# Side-chain requirements of a minibinder for F-box and leucine-rich repeat protein 17

The target sequence, from F-box and leucine-rich repeat protein 17 of Actinopteri, is: FSCNACVEIIAKEGRSLKELYLVSCKITDHALIAIGQYSSSIETVDAGWCKEITDQGATQIARSSKSLRYLGLMRCDKVNEETVERLVLQYPHIVFSTVMQDCKRTLERAYQMGWSPNTSTAS

The starting design, a 72-residue minibinder, is: GKEQIIEMWKIALNSMGFEDMSPSRLKKDIFKLIKLMGLSGLSAQEIYNMLVDVFPDNREIFKKIFEEYLNQ

The site combines a largely nonpolar helical surface, running from target Val99 toward Trp115 in the following loop, with a charged patch around Arg75, Asp77, Glu81 and Glu82. The binder meets it with two helices and their adjoining loops. All structures and outcomes described here are model predictions, untested by experiment.

Each mutant carries replacements in the binder and is compared with the working design, the best design so far.

## 1. Positions 6, 9 and 12

Predicted binding is reduced after changing isoleucine 6 to lysine, tryptophan 9 to phenylalanine and alanine 12 to leucine. Of these first-helix residues, only Trp9 has a steady partner beforehand, target Cys103. A smaller ring may cover it less well, but the mutant cannot be placed reliably, so its contacts are unknown.

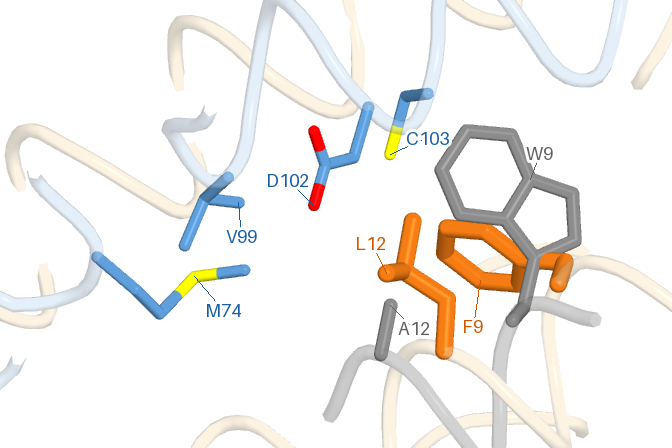
Tryptophan 9 to phenylalanine and alanine 12 to leucine, with old side chains gray, new ones orange, and target Met74, Val99, Asp102 and Cys103 blue. Dashes in these pictures mark polar contacts in a single prediction; the text counts only contacts that most of the models share.

## 2. Positions 1, 28 and 41

Changing glycine 1 to histidine, lysine 28 to phenylalanine and glycine 41 to proline is expected to loosen binding. Originally, Lys28 grazes target Asn80 and Glu82, and Gly41 grazes target Trp115 and Pro117. No dependable complex emerges; phenylalanine may suit the polar surroundings poorly, or proline may strain the loop.

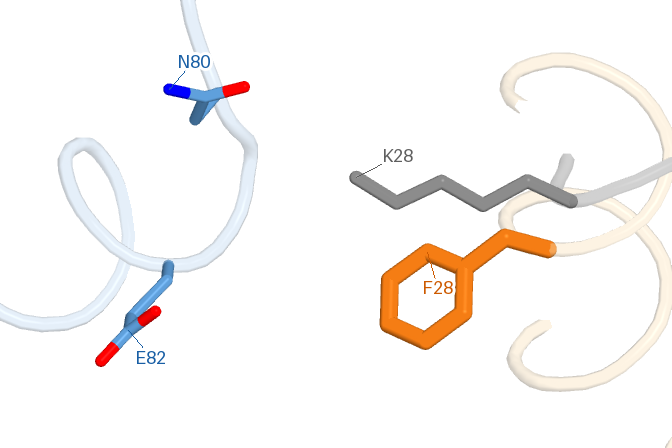
Lysine 28 to phenylalanine, beside target Asn80 and Glu82.

## 3. Positions 8, 20 and 36

Once methionine 8 is changed to asparagine, aspartate 20 to glutamate and leucine 36 to valine, the modelled binding becomes weaker. Met8 normally rests on target Thr106 and Leu36 on target Met100 and Lys104, while Asp20 is peripheral. The mutant's position is uncertain, but shortening two nonpolar side chains plausibly costs packing.

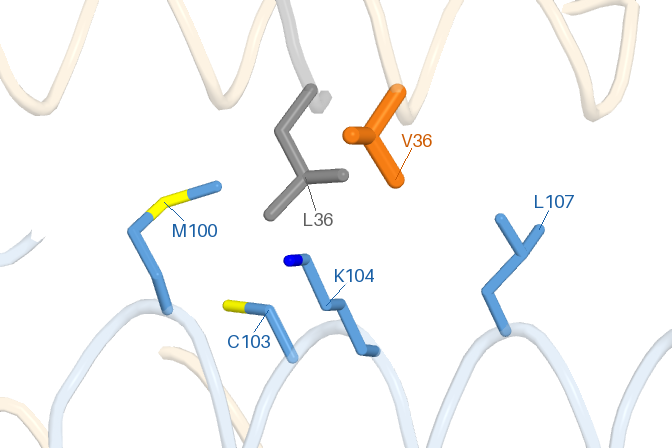
Leucine 36 to valine, beside target Met100, Cys103, Lys104 and Leu107.

## 4. Position 25

The arginine 25 to glutamine mutant is predicted to bind about as well as the working design. Arg25, in the second helix, forms a salt bridge and a hydrogen bond with target Asp77, whereas glutamine only brushes target Arg75. Other contacts rearrange, and a new salt bridge from binder Asp29 to target Arg75 may offset the losses. The starting design is retained.

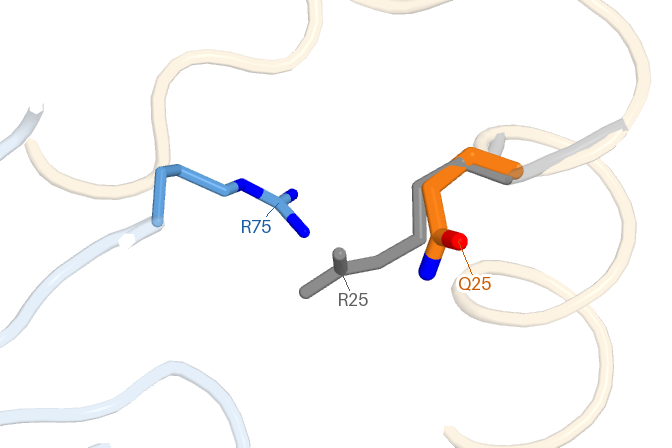
Arginine 25 to glutamine near target Arg75, with the old binder laid onto the new pose.

## 5. Positions 1, 16 and 42

For glycine 1 to serine, methionine 16 to phenylalanine and leucine 42 to phenylalanine, computed binding is far stronger than that of the working design. Met16, in the first helix, reaches only target Val99, while Phe16 also meets Met74, Asp102 and Cys103. Positions 1 and 42 make no steady contact before or after, and binder Leu33 and Leu36 lose contact with target Met100.

A broad, rigid ring filling a mostly nonpolar patch is the likeliest explanation, although that replacement is not tested alone. All three are carried forward.

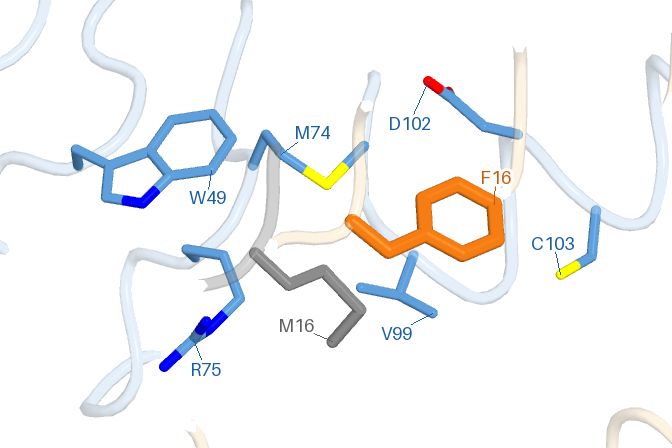
Methionine 16 to phenylalanine, among target Met74, Val99, Asp102 and Cys103.

## 6. Position 32

After changing lysine 32 to arginine, predicted binding improves. In the working design, this second-helix lysine touches only target Met100. Arginine keeps that contact, lies against target Glu81 and forms a salt bridge with Glu82. Binder Arg25 also moves its salt bridge from target Asp77 to Glu81 and gains a hydrogen bond to the Val79 backbone. The longer reach and broad charged group of arginine probably suit this acidic patch, and Arg32 is kept.

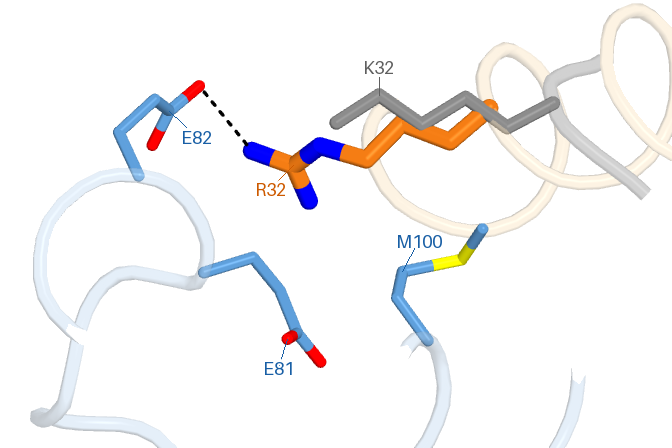
Lysine 32 to arginine, beside target Glu81, Glu82 and Met100.

## 7. Positions 5, 16 and 36

Changing isoleucine 5 to glycine, phenylalanine 16 to tyrosine and leucine 36 to phenylalanine is expected to loosen binding greatly. No reliable arrangement is found. Glycine removes the side chain that covers target Ala110, Met113 and Trp115, while the added hydroxyl at 16 and ring at 36 may crowd sites that are already filled.

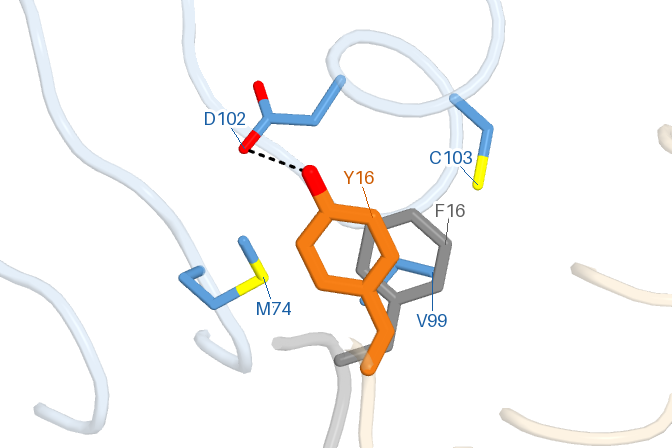
Phenylalanine 16 to tyrosine, among target Met74, Val99, Asp102 and Cys103.

## 8. Positions 5, 12 and 41

Once isoleucine 5 is changed to methionine, alanine 12 to valine and glycine 41 to serine, the modelled binding becomes much weaker. The replacements affect residues facing target Trp115, Thr106 and Pro117, respectively. Altered shape could disturb any of these contacts, but without a trustworthy complex the cause remains open.

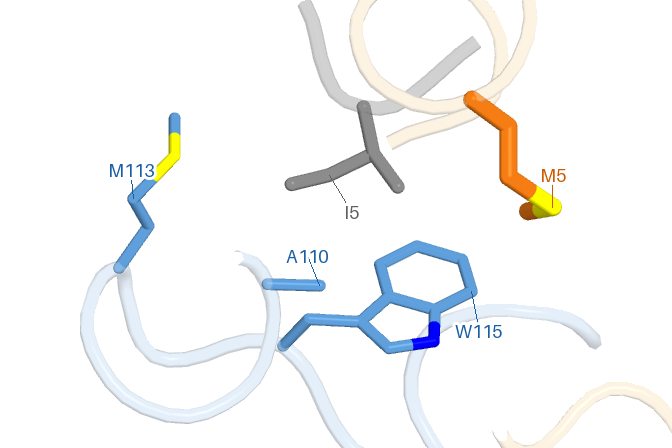
Isoleucine 5 to methionine, laid onto the earlier pose beside target Ala110, Met113 and Trp115.

## 9. Positions 8, 21 and 29

The mutant combining methionine 8 to leucine, methionine 21 to tryptophan and aspartate 29 to asparagine is predicted to bind far worse. Beforehand, Met8 lies along target Thr106, Arg109 and Ala110, Met21 against target Arg75, and Asp29 near target Glu81. The new geometry is unresolved, though flexible methionines may fit where branched or bulky side chains cannot.

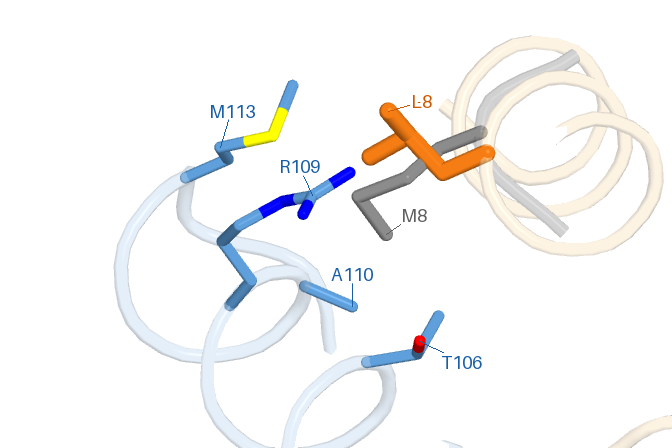
Methionine 8 to leucine, laid onto the earlier pose beside target Thr106, Arg109, Ala110 and Met113.

## 10. Positions 29, 36 and 42

For aspartate 29 to valine, leucine 36 to tryptophan and phenylalanine 42 to valine, computed binding is far weaker than that of the working design. Val29 removes a like charge near target Glu81, but binder Arg25 loses its salt bridge there. Trp36 lacks leucine's contact with target Cys103. Phe42 by now rests on target Trp115, with which both Val42 and binder Lys2 lose contact. These losses may outweigh any relief of repulsion.

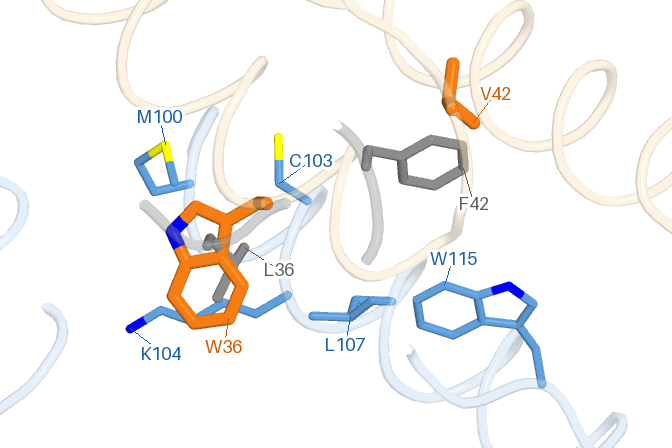
Leucine 36 to tryptophan and phenylalanine 42 to valine, with target Met100, Cys103, Leu107 and Trp115.

## 11. Position 25

After changing arginine 25 to leucine, predicted binding is reduced. Leucine still touches target Asp77 but cannot hydrogen-bond to the Asp77 and Val79 backbone or pair with Glu81. Since glutamine is tolerated in the starting design, polarity may matter more here than charge, although the two backgrounds differ.

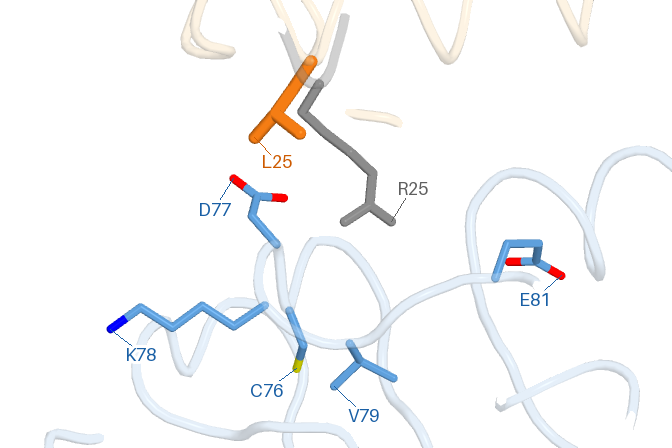
Arginine 25 to leucine, beside target Asp77, Val79 and Glu81.

## 12. Position 33

Changing leucine 33 to isoleucine is expected to loosen binding sharply. Leu33 only skims target Met100 and Cys103, and the mutant has no well-defined placement, so the contacts do not explain the result. Branching nearer the backbone might disturb the binder's own helix packing.

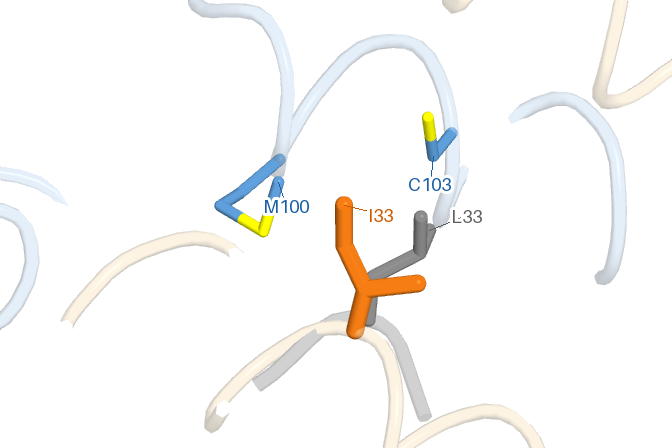
Leucine 33 to isoleucine, near target Met100 and Cys103.

## 13. Positions 2, 16 and 40

Once lysine 2 is changed to glutamine, phenylalanine 16 to glutamine and serine 40 to phenylalanine, the modelled binding becomes far weaker. The binder shifts, and Gln16 retains target Arg75 and Val99 but loses Met74, Asp102 and Cys103. Phe40 meets target Leu107 and Tyr111 while giving up a backbone hydrogen bond to Trp115, and Gln2 loses a hydrogen bond to target Ser120. Removing the ring at 16 probably contributes, but its share is unknown.

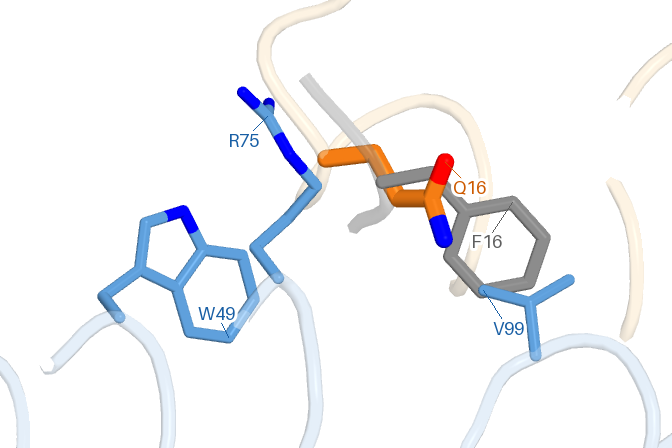
Phenylalanine 16 to glutamine near target Trp49, Arg75 and Val99, with the old binder laid onto the new pose.

## 14. Position 29

The aspartate 29 to tryptophan mutant is predicted to bind far worse than the working design. Asp29 sits close to the like-charged target Glu81, yet this replacement leaves no credible complex. The large indole may simply not fit between the second helix and the target.

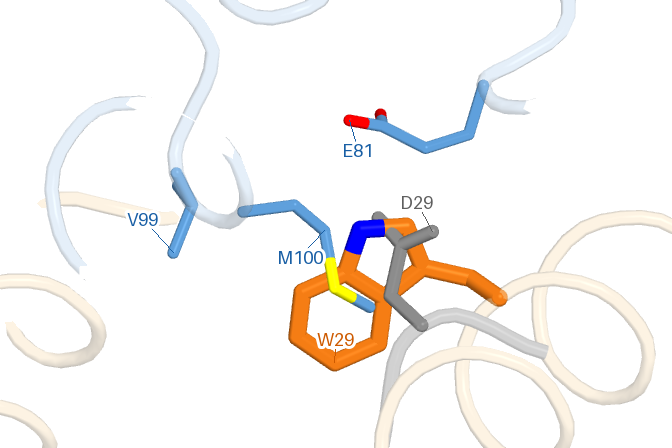
Aspartate 29 to tryptophan, near target Glu81, Val99 and Met100.

## 15. Positions 5, 25 and 33

For isoleucine 5 to methionine, arginine 25 to glycine and leucine 33 to phenylalanine, computed binding is far weaker. The mutant cannot be positioned with confidence. Glycine cannot supply arginine's links to target Asp77, Val79 and Glu81 and may destabilize the helix, although either accompanying replacement could also be responsible.

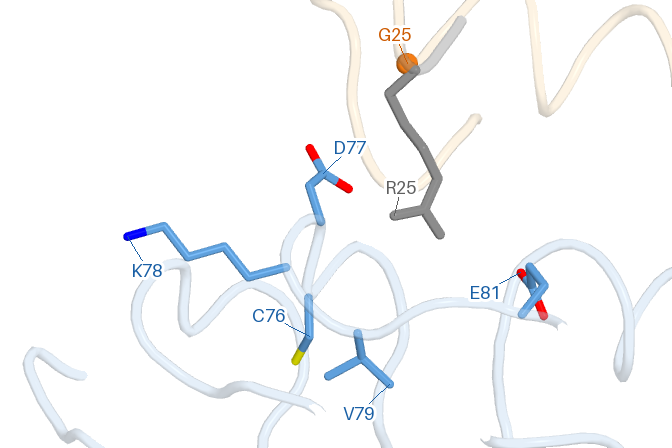
Arginine 25 to glycine, laid onto the earlier pose beside target Asp77, Val79 and Glu81.

## 16. Positions 12, 40 and 58

After changing alanine 12 to threonine, serine 40 to alanine and asparagine 58 to leucine, predicted binding improves. Thr12 adds a hydrogen bond to the existing contact with target Thr106. Ala40, in the second helix, preserves the backbone hydrogen bond to target Trp115 and now nestles against Leu107. Position 58 has no steady target contact in either form.

Matching hydroxyl with hydroxyl, and a methyl group with a nonpolar surface, may both help. All three replacements enter the working design.

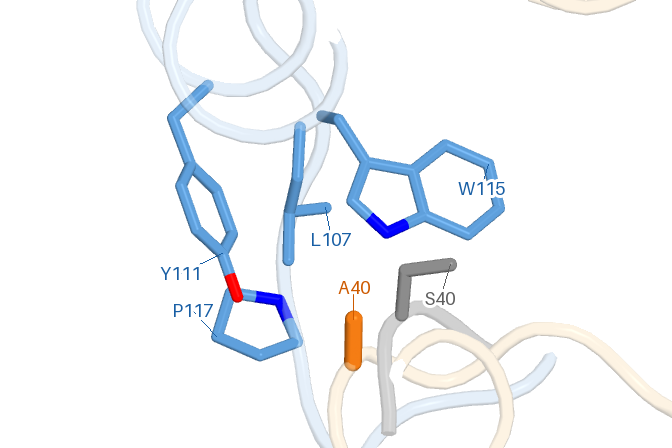
Serine 40 to alanine, among target Leu107, Tyr111, Trp115 and Pro117.

## 17. Positions 17, 36 and 40

Changing glycine 17 to arginine, leucine 36 to glutamine and alanine 40 to aspartate is expected to loosen binding greatly. Arg17 gains contact with target Trp49, but Gln36 only grazes target Cys103 and Lys104, where leucine engages both along with Met100 and Leu107. Asp40 keeps alanine's contacts while placing a charge against target Leu107. Polar groups probably suit this nonpolar stretch poorly.

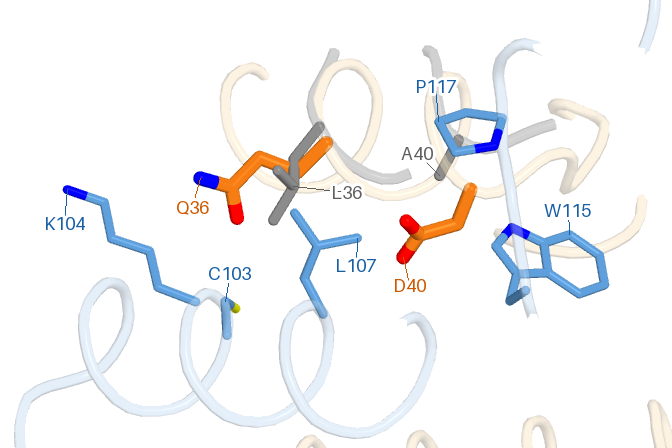
Alanine 40 to aspartate and leucine 36 to glutamine near target Cys103, Lys104, Leu107 and Trp115, with the old binder laid onto the new pose.

## 18. Position 12

Once threonine 12 is changed to serine, the modelled binding is neither appreciably tighter nor weaker. Both residues touch and hydrogen-bond to target Thr106, suggesting that threonine's methyl group is dispensable. Thr12 is retained.

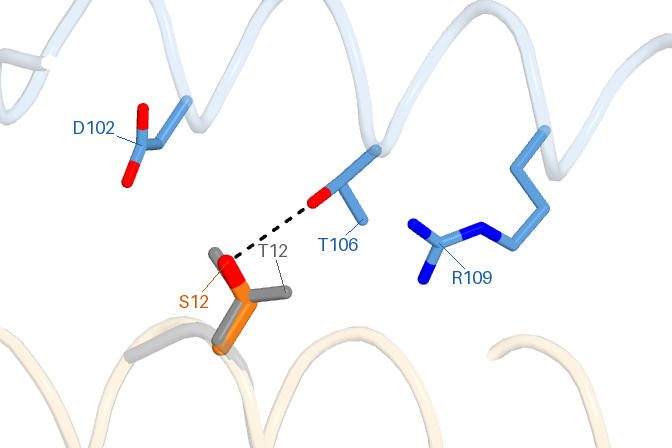
Threonine 12 to serine, beside target Asp102, Thr106 and Arg109.

## The final design and the target's preferences

The best design overall is mutant 16, predicted to bind far better than the start: SKEQIIEMWKITLNSFGFEDMSPSRLKKDIFRLIKLMGLAGFSAQEIYNMLVDVFPDLREIFKKIFEEYLNQ

It carries the replacements Ser1, Thr12, Phe16, Arg32, Ala40, Phe42 and Leu58.

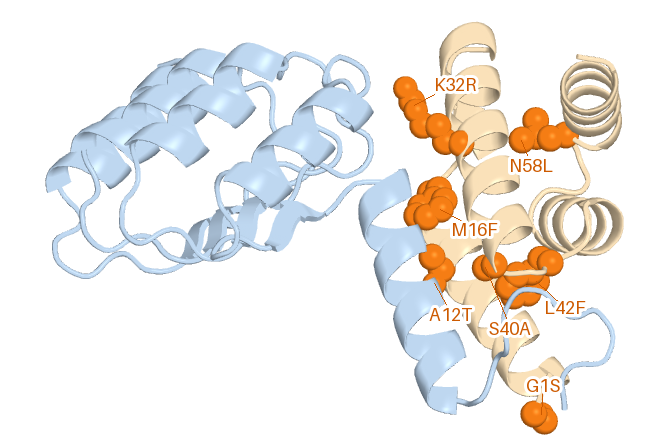
The final complex, with the target pale blue, the binder pale orange and side chains that differ from the start as orange spheres.

The predictions favor close nonpolar coverage of the target's helical surface. On the binder's first helix, Ile5, Met8 and Trp9 span target Cys103 to Trp115, and phenylalanine at 16 fills the patch around target Met74 and Val99. A small hydroxyl-bearing residue at binder position 12, either threonine or serine, suits target Thr106. On the second helix, leucine at 36 and alanine at 40 meet target Leu107, while Phe42 in the next loop rests on target Trp115.

At the acidic patch, the predictions favor arginine at binder positions 25 and 32, facing target Asp77, Glu81 and Glu82. Arg32 is the only gain isolated by a single replacement; the others arise in combinations.

The predictions disfavor leucine at binder position 25, tryptophan at 29 and even the conservative isoleucine at 33. Less directly, the combined mutants argue against polar groups at 16 and 36, aromatic rings at 36, charge or bulk at 40, and reshaping Ile5, Met8 or Trp9.